# Designing an antibody Fv against ribosomal protein uL29

The target is large ribosomal subunit protein uL29 from Candidatus Jorgensenbacteria.

Target sequence: MKKKDLHAYREKPIPEIEKEIRESRARLEVLTFDLAGGKVKNIREVRAVKKTIAQLLTLRQARGGGGEQH

Starting binder, with VH and VL each numbered sequentially: VH: QVQLQQSGAELARPGASVKLSCKASGYFYIFAYMQWLKQRPGQGLEWIGAISRFDGSTKFTQKFKDKATLTADKSSTTAYMQLSSLASEDSAVYYCARSGGQPYKFDYWGQGTTLTVSS VL: QAVVTQESALTTSPGETVTLTCRSSTGAVTAGQYANWVQEKPDHLFTGLIGGTSNRIPGVPARFSGSLIGDKAALIITGAQTEDEAIYFCALEYNGLAVFGGGTKLTVL

The predicted pose of the binder on its target:
Amino acid sequence: MKKKDLHAYREKPIPEIEKEIRESRARLEVLTFDLAGGKVKNIREVRAVKKTIAQLLTLRQARGGGGEQH
Amino acid sequence: QVQLQQSGAELARPGASVKLSCKASGYFYIFAYMQWLKQRPGQGLEWIGAISRFDGSTKFTQKFKDKATLTADKSSTTAYMQLSSLASEDSAVYYCARSGGQPYKFDYWGQGTTLTVSS
Amino acid sequence: QAVVTQESALTTSPGETVTLTCRSSTGAVTAGQYANWVQEKPDHLFTGLIGGTSNRIPGVPARFSGSLIGDKAALIITGAQTEDEAIYFCALEYNGLAVFGGGTKLTVL
Repeated sequence: MKKKDLHAYREKPIPEIEKEIRESRARLEVLTFDLAGGKVKNIREVRAVKKTIAQLLTLRQARGGGGEQH
Repeated sequence: QVQLQQSGAELARPGASVKLSCKASGYFYIFAYMQWLKQRPGQGLEWIGAISRFDGSTKFTQKFKDKATLTADKSSTTAYMQLSSLASEDSAVYYCARSGGQPYKFDYWGQGTTLTVSS
Repeated sequence: QAVVTQESALTTSPGETVTLTCRSSTGAVTAGQYANWVQEKPDHLFTGLIGGTSNRIPGVPARFSGSLIGDKAALIITGAQTEDEAIYFCALEYNGLAVFGGGTKLTVL
């Protein structure tokens, strides 16, 4: 996600960070499924979603709400 | 809770353009899509198109490709639909609906905006 | 263009299980068409129920479920309630675009 959005997420409650992780993982699943079926043309979104998941997991870890990363 | 607030009713003349808005409040997922739908009286729903919050890319049903233009505010959760070259068949209630993590998931809906096109 | 077909009307009673179906003109409905179910109540009140065939949207009562049954997508209401009287739309994805069915008017008597 972009620097401005990442900065805003540093201040959000852990439950909101977890909601964003959950939705981003759901989006990645759809994109991955559609890539396998030849339906997705925008690899830029796949990369952006993966990066955002990684950033949010790091923020959650730093806030003490930790789960293990995959 | 996500809420979608649409702009107020519009009255327009044939040949004019209107710009409808849809503002999301509350939690708004970064990769969400804002979708637009049309419902004429006594008829079902027509899907017009969608705009990505991520990159501003758009998709349209072919019928609306030259009728509708979708935009979004880069710094907020407000989406816009401009309808051009208005005709009587454009009189309808128009809805916005959010897609969460899945494309074309219609989890939250706006209250609708009534557009009346008359001479 | 693809056509999505639903029952025009169904009648059920409180406590009964009712199944609404969603058929595609192009063949059997697949998981890759991401069937969605939406409820319309009076005064144009739209509420999402199911996305991606079977995923209940948060806050939707557990009596609503979705699946693929035979060649169709299905919305199942287990133990229908009087407040479930509404119009139910399904939508299917075709080539990245959504197509809505005509809607099913459910009456609960």

Every structure and binding outcome here is a computational prediction, and none comes from an experiment.

## The heavy-chain loops

Trial 1. Is the VH Ile30Trp variant predicted to retain less affinity than the starting design, our first reference?

Prediction: No, it holds more. In CDR-H1, isoleucine lies against target Met1, Tyr9 and Glu20. Tryptophan instead meets target Met1 and Asp5, keeping the backbone hydrogen bond to Glu20. Its broad ring may cover the target's N-terminus better. This variant becomes the reference.

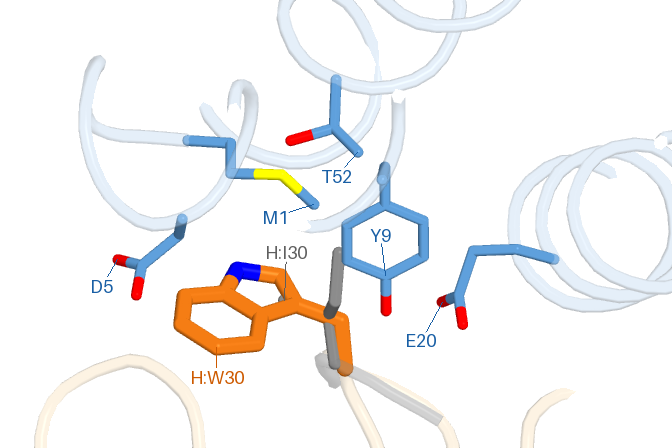
VH Ile30Trp, with the old side chain gray, the new one orange, and target Met1, Asp5, Tyr9 and Glu20 blue. Each close-up shows one of several predicted models, with close polar atoms joined by dashes; the discussion ignores those that don't recur across predictions.

Trial 2. Should we expect VH Pro103His to bind more tightly than the reference?

Prediction: No, far less tightly. This CDR-H3 proline only grazes target Val30, yet the variant has no reliable binding pose. Proline's rigid ring may matter chiefly for shaping the loop.

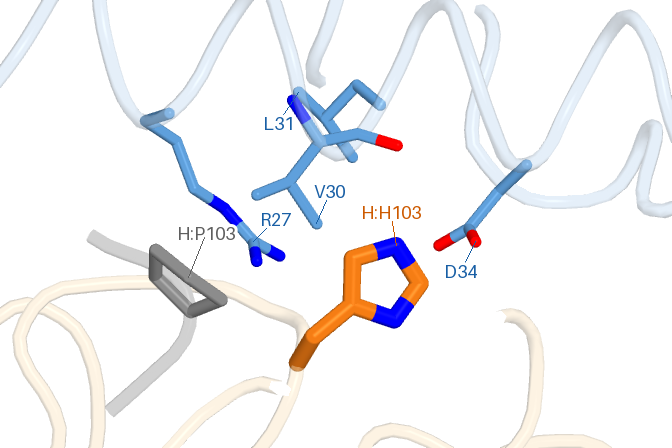
VH Pro103His overlaid on the reference pose, near target Arg27, Val30 and Asp34.

Trial 3. Is VH Phe31Leu/Phe54Tyr neutral for predicted binding?

Prediction: No, it is very detrimental. VH Phe31 rests on target Ala48, Val49 and Thr52, and VH Phe54, in CDR-H2, on target Glu45 and Ala48. With one ring removed and the other given a hydroxyl, the binder cannot be placed confidently. Either mutation could be responsible.

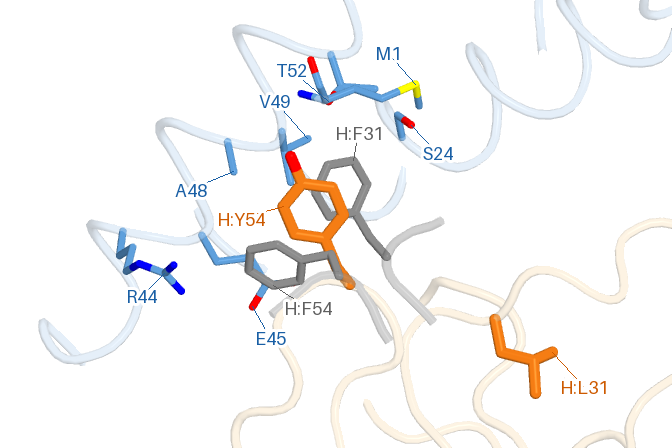
VH Phe31Leu/Phe54Tyr overlaid on the reference pose, with target Glu45, Ala48, Val49 and Thr52.

Trial 4. A colleague expects VH Pro103Phe to bind more poorly than the reference. Do you agree?

Prediction: Yes, much more poorly. A hydrophobic ring might seem to suit target Val30, but no convincing pose emerges. As with histidine, added bulk or lost rigidity may disturb the loop.

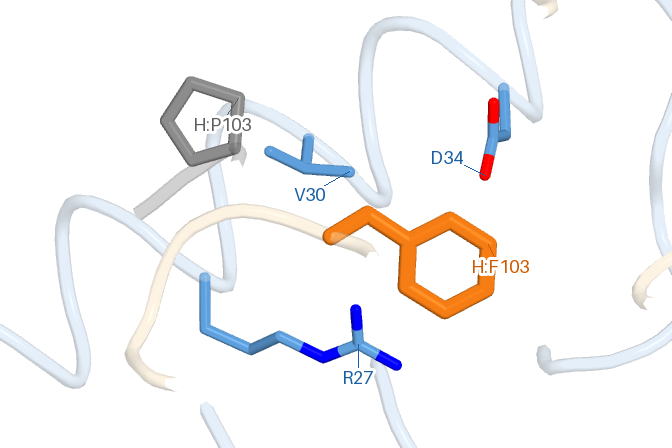
VH Pro103Phe beside target Arg27, Val30 and Asp34.

Trial 5. Where does VH Tyr29Phe land relative to the reference?

Prediction: Above it. The CDR-H1 tyrosine touches target Lys19 and Glu23, whereas phenylalanine lies along Glu20, Glu23, Ser24 and Arg27. Target Arg27 also gains hydrogen bonds to the backbones of VH Phe31 and Gly100 and is no longer close to the like-charged VH Lys105, while VH Tyr27 reaches target Glu16. Shedding the hydroxyl probably lets the ring settle better along the helix. The mutation is carried forward.

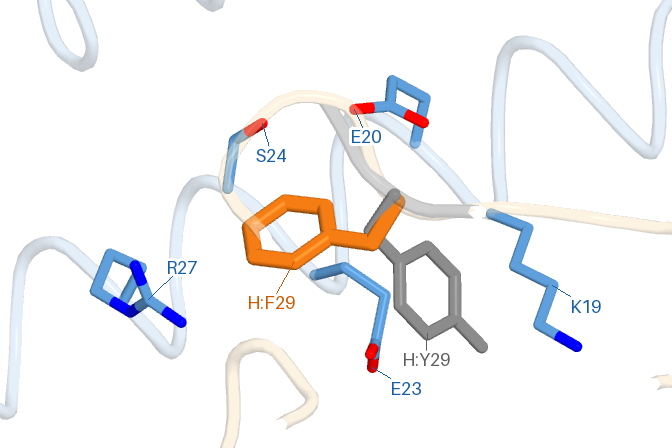
VH Tyr29Phe with target Lys19, Glu20, Glu23, Ser24 and Arg27.

## CDR-L1, CDR-H1 and the neighboring CDR-H3

Trial 6. Gain, loss or no change from VL Tyr34Phe?

Prediction: Loss. The CDR-L1 ring still meets target Val30, but its hydrogen bond to target Asp34 disappears with the hydroxyl. That carboxylate appears to favor a donor here.

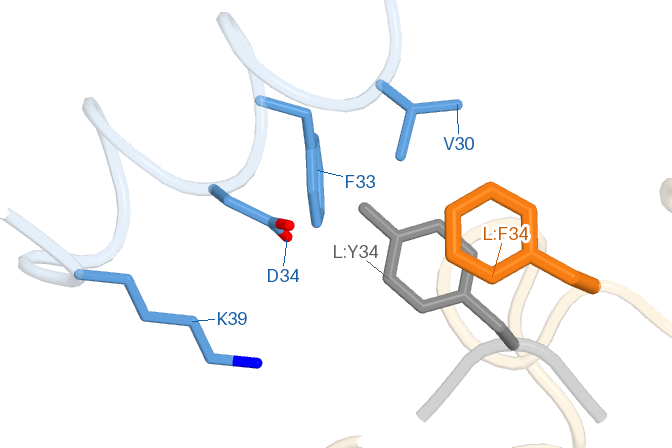
VL Tyr34Phe with target Val30, Phe33, Asp34 and Lys39.

Trial 7. Does VH Tyr27Val/VL Tyr34Phe retain less computed affinity than the reference?

Prediction: Yes, far less. VH Tyr27 spans target Glu16, Lys19, Glu20 and Glu23 and hydrogen-bonds to Glu20. The double mutant has no dependable pose. Since the VL mutation alone costs less, valine probably adds damage, lacking both tyrosine's reach and its hydroxyl.

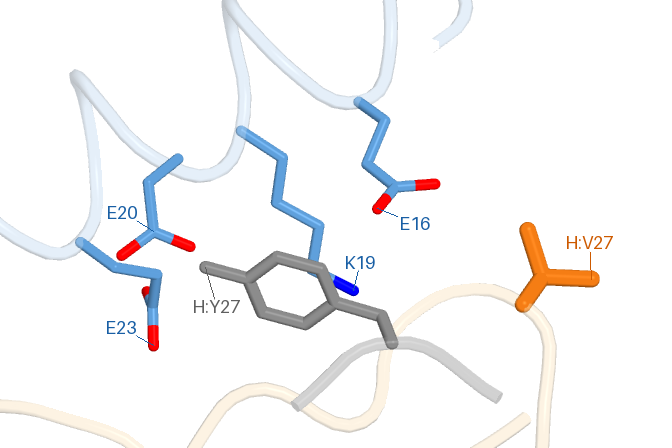
VH Tyr27Val overlaid on the reference pose, with target Glu16, Lys19, Glu20 and Glu23.

Trial 8. Is VH Phe29Trp/Gly101Phe predicted to bind more tightly than the reference?

Prediction: No, much less tightly. VH Phe29 lies against target Glu23 and Arg27, which also hydrogen-bond to the backbone of VH Gly101. Enlarging both binder residues may crowd this stretch of helix, but the variant's placement is too uncertain to tell.

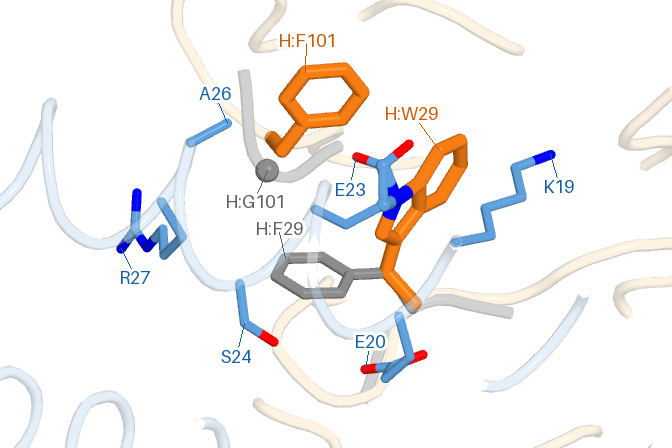
VH Phe29Trp/Gly101Phe with target Glu20, Glu23, Ala26 and Arg27.

Trial 9. Is VH Tyr27Phe/Phe29Lys a neutral change?

Prediction: No, it is strongly detrimental. The pair removes the hydroxyl that bonds to target Glu20 and swaps a well-packed ring for a flexible cation near target Arg27. No trustworthy pose results, and the two effects cannot be separated.

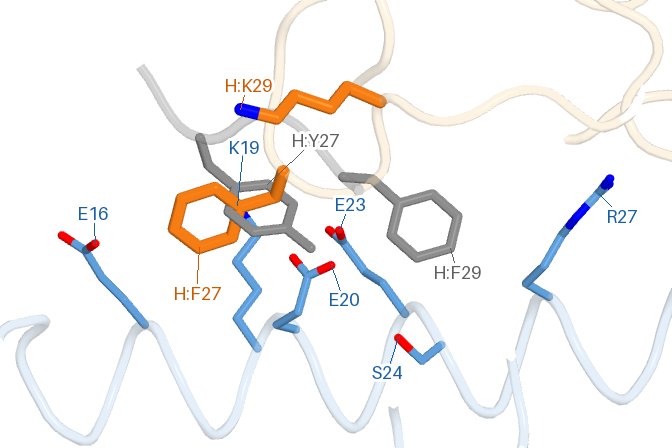
VH Tyr27Phe/Phe29Lys with target Glu16, Glu20, Glu23 and Arg27.

Trial 10. My colleague expects VH Phe29Arg to bind more poorly than the reference. What is your opinion?

Prediction: It does, by a wide margin. Arginine could in principle pair with target Glu20 or Glu23, both touched by the phenylalanine, yet no clear binding mode appears. The site seems to value ring packing above charge pairing.

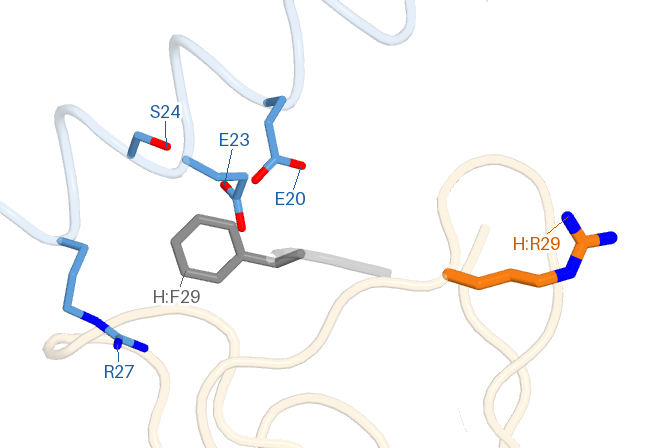
VH Phe29Arg overlaid on the reference pose, with target Glu20, Glu23, Ser24 and Arg27.

Trial 11. Where does VH Tyr33Asp stand against the reference?

Prediction: Far below it. The CDR-H1 tyrosine leans on target Arg27. Aspartate offers the opposite charge to that arginine, but the pose becomes uncertain, perhaps because so short a side chain cannot replace the ring's surface.

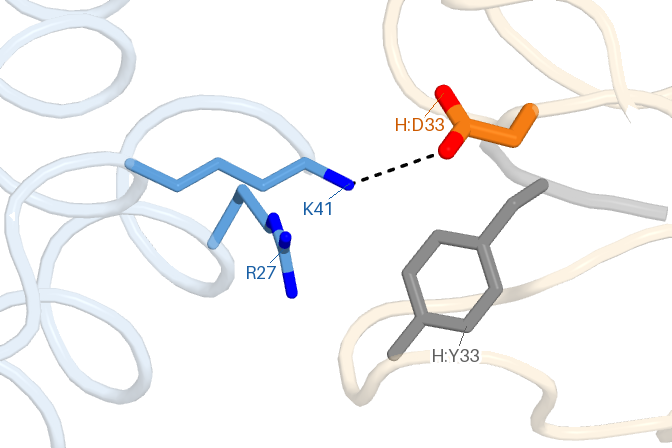
VH Tyr33Asp with target Arg27 and Lys41.

Trial 12. Does VH Phe31Val bring a gain, a loss or no change?

Prediction: A large loss. The variant cannot be positioned reliably. Valine is hydrophobic, but probably too short to cover target Ala48, Val49 and Thr52 as phenylalanine does.

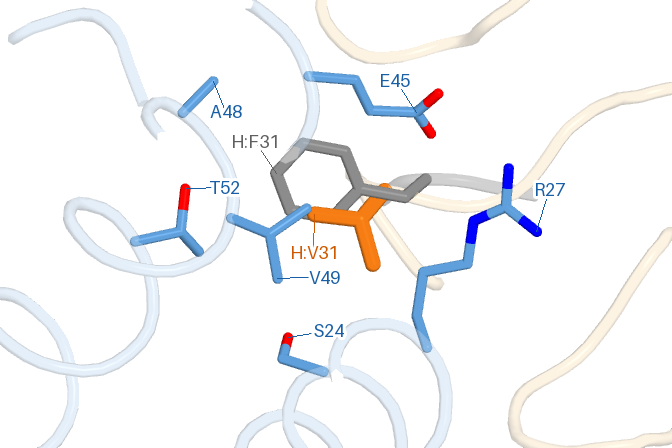
VH Phe31Val with target Arg27, Ala48, Val49 and Thr52.

Trial 13. Does VH Gly100Trp/Gly101Val keep less predicted affinity than the reference?

Prediction: Yes, it keeps less. Tryptophan contacts and hydrogen-bonds to target Glu23, valine meets target Ala26, and VL Tyr34 picks up target Phe33. However, the backbone bonds from VH position 100 to target Arg27 and from VH position 101 to target Glu23 vanish, although valine's backbone still bonds to Arg27. The glycines may allow a close approach worth more than the added packing.

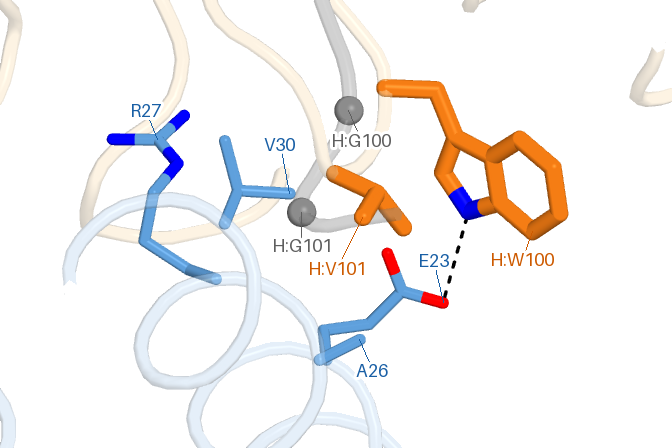
VH Gly100Trp/Gly101Val with target Glu23, Ala26, Arg27 and Val30.

Trial 14. Would you expect VH Phe29Glu to bind more tightly than the reference?

Prediction: No, far less tightly. A carboxylate replaces the ring beside target Glu20 and Glu23, and no credible pose remains. Repulsion may contribute, but arginine also fares badly here, so lost aromatic packing is the likelier common cause.

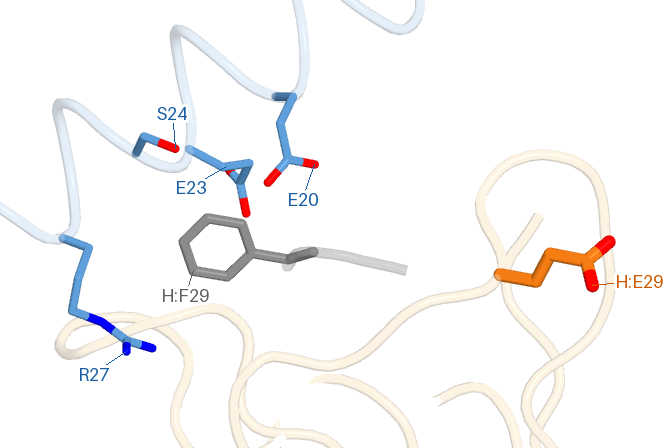
VH Phe29Glu overlaid on the reference pose, with target Glu20, Glu23, Ser24 and Arg27.

## The flanks of the site and CDR-H3

Trial 15. Is VH Trp30Val neutral as far as computed binding goes?

Prediction: No, it is detrimental. Valine keeps the contact with target Met1 and the backbone bond to Glu20, but its side chain rests against Glu20 instead of Asp5. Like the original isoleucine, it seems too small to match tryptophan's coverage.

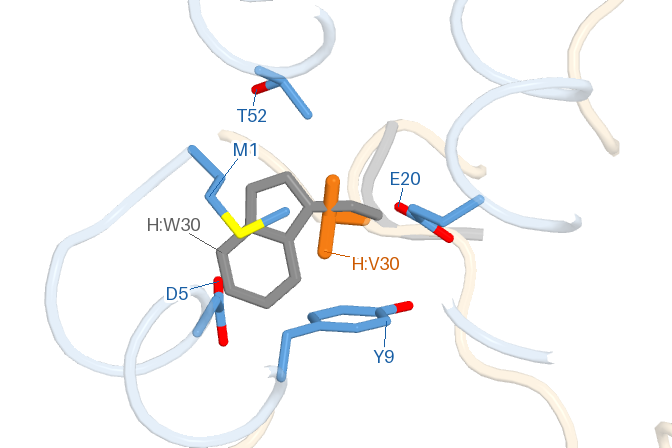
VH Trp30Val with target Met1, Asp5, Tyr9 and Glu20.

Trial 16. Suppose a colleague predicts weaker binding for VH Phe54Tyr/Gly101Phe than for the reference. Would you go along?

Prediction: Yes, it is weaker. VH Tyr54 holds target Ala48 but leaves Glu45. VH Phe101 lies over target Glu23, Ala26 and Arg27, while the backbone bonds of VH positions 100 and 101 are lost. These losses apparently outweigh the new packing and a new salt bridge from VH Lys74 to target Asp5, though each mutation's share is unknown.

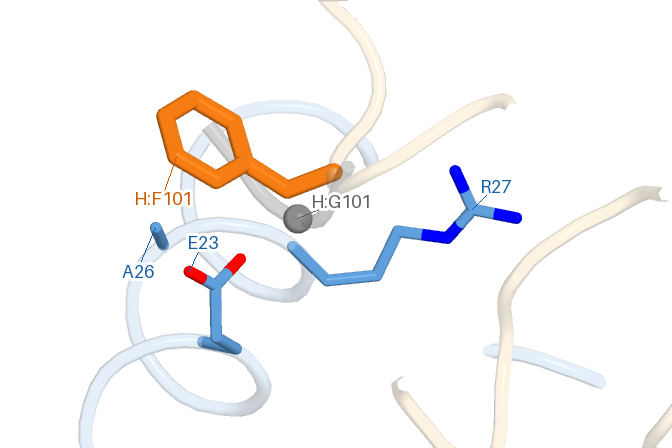
VH Gly101Phe with target Glu23, Ala26 and Arg27.

Trial 17. Where does VH Trp30Ile/Gly101Phe land relative to the reference?

Prediction: Far below it. The pair removes the ring that reaches target Asp5 and adds bulk where CDR-H3 bonds to target Glu23 and Arg27. The costs may compound, but without a reliable pose the contacts cannot confirm it.

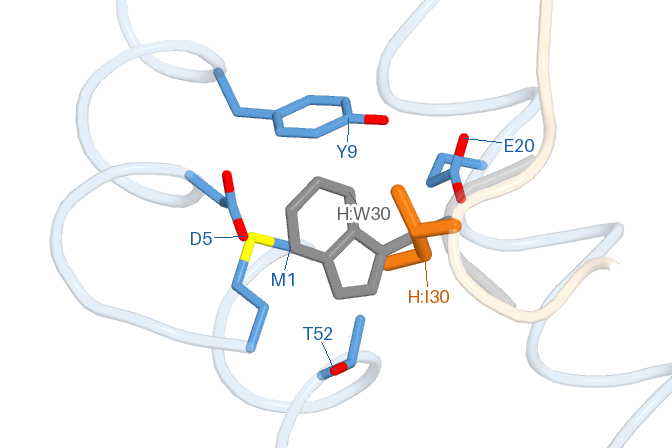
VH Trp30Ile with target Met1, Asp5, Tyr9 and Glu20.

Trial 18. Gain, loss or no change from VH Phe54Trp/VL Tyr34Trp?

Prediction: Gain. VH Trp54 keeps target Glu45 and Ala48 and extends to Arg44, which now forms a salt bridge with VH Asp55. VL Trp34 covers target Phe33 and Asp34 as well as Val30, and still hydrogen-bonds to Asp34, plausibly through its indole NH. Both larger rings add contact, so neither can take the credit alone. Both are kept.

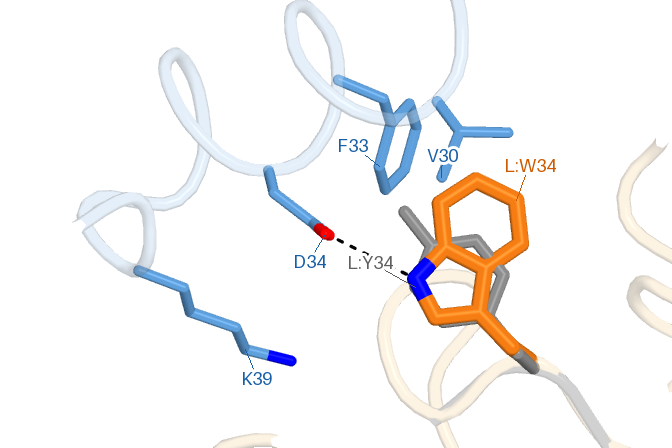
VL Tyr34Trp with target Val30, Phe33, Asp34 and Lys39.

## The whole interface

The best design carries VH Tyr29Phe/Ile30Trp/Phe54Trp and VL Tyr34Trp. It has a confidently modelled interface and is predicted to bind far better than the starting design.

Final sequence: VH: QVQLQQSGAELARPGASVKLSCKASGYFFWFAYMQWLKQRPGQGLEWIGAISRWDGSTKFTQKFKDKATLTADKSSTTAYMQLSSLASEDSAVYYCARSGGQPYKFDYWGQGTTLTVSS VL: QAVVTQESALTTSPGETVTLTCRSSTGAVTAGQWANWVQEKPDHLFTGLIGGTSNRIPGVPARFSGSLIGDKAALIITGAQTEDEAIYFCALEYNGLAVFGGGTKLTVL

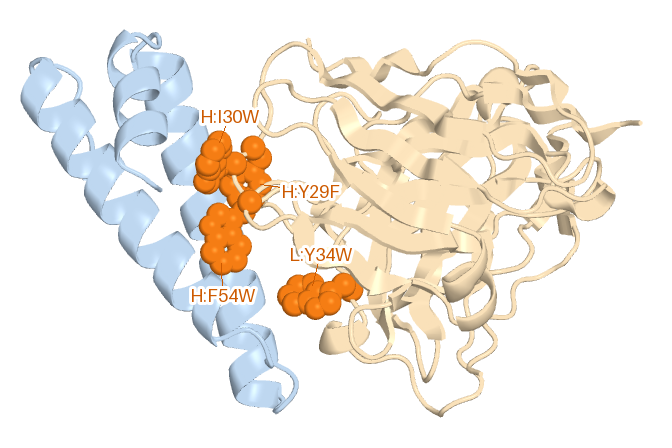
The final complex, with the target pale blue, the binder pale orange and the mutated side chains as orange spheres.

What does this target want from a binder? The predictions favor aromatic rings laid along its helices, even where the surface is charged. In VH, that means Tyr27 bonding to target Glu20, Phe29 along target Glu20 to Arg27, Trp30 over target Met1 and Asp5, Phe31 on target Ala48, Val49 and Thr52, and Tyr33 against target Arg27. VL position 34 does best with a ring that can donate a hydrogen bond to target Asp34, and tryptophan there is favored together with VH Trp54 beside target Arg44.

In CDR-H3, the predictions favor keeping VH Gly100 and Gly101, whose backbones engage target Arg27 and Glu23, along with VH Pro103. They argue against bulk at those positions, charge at VH 29, aspartate at VH 33, and small aliphatic side chains in place of the CDR-H1 rings.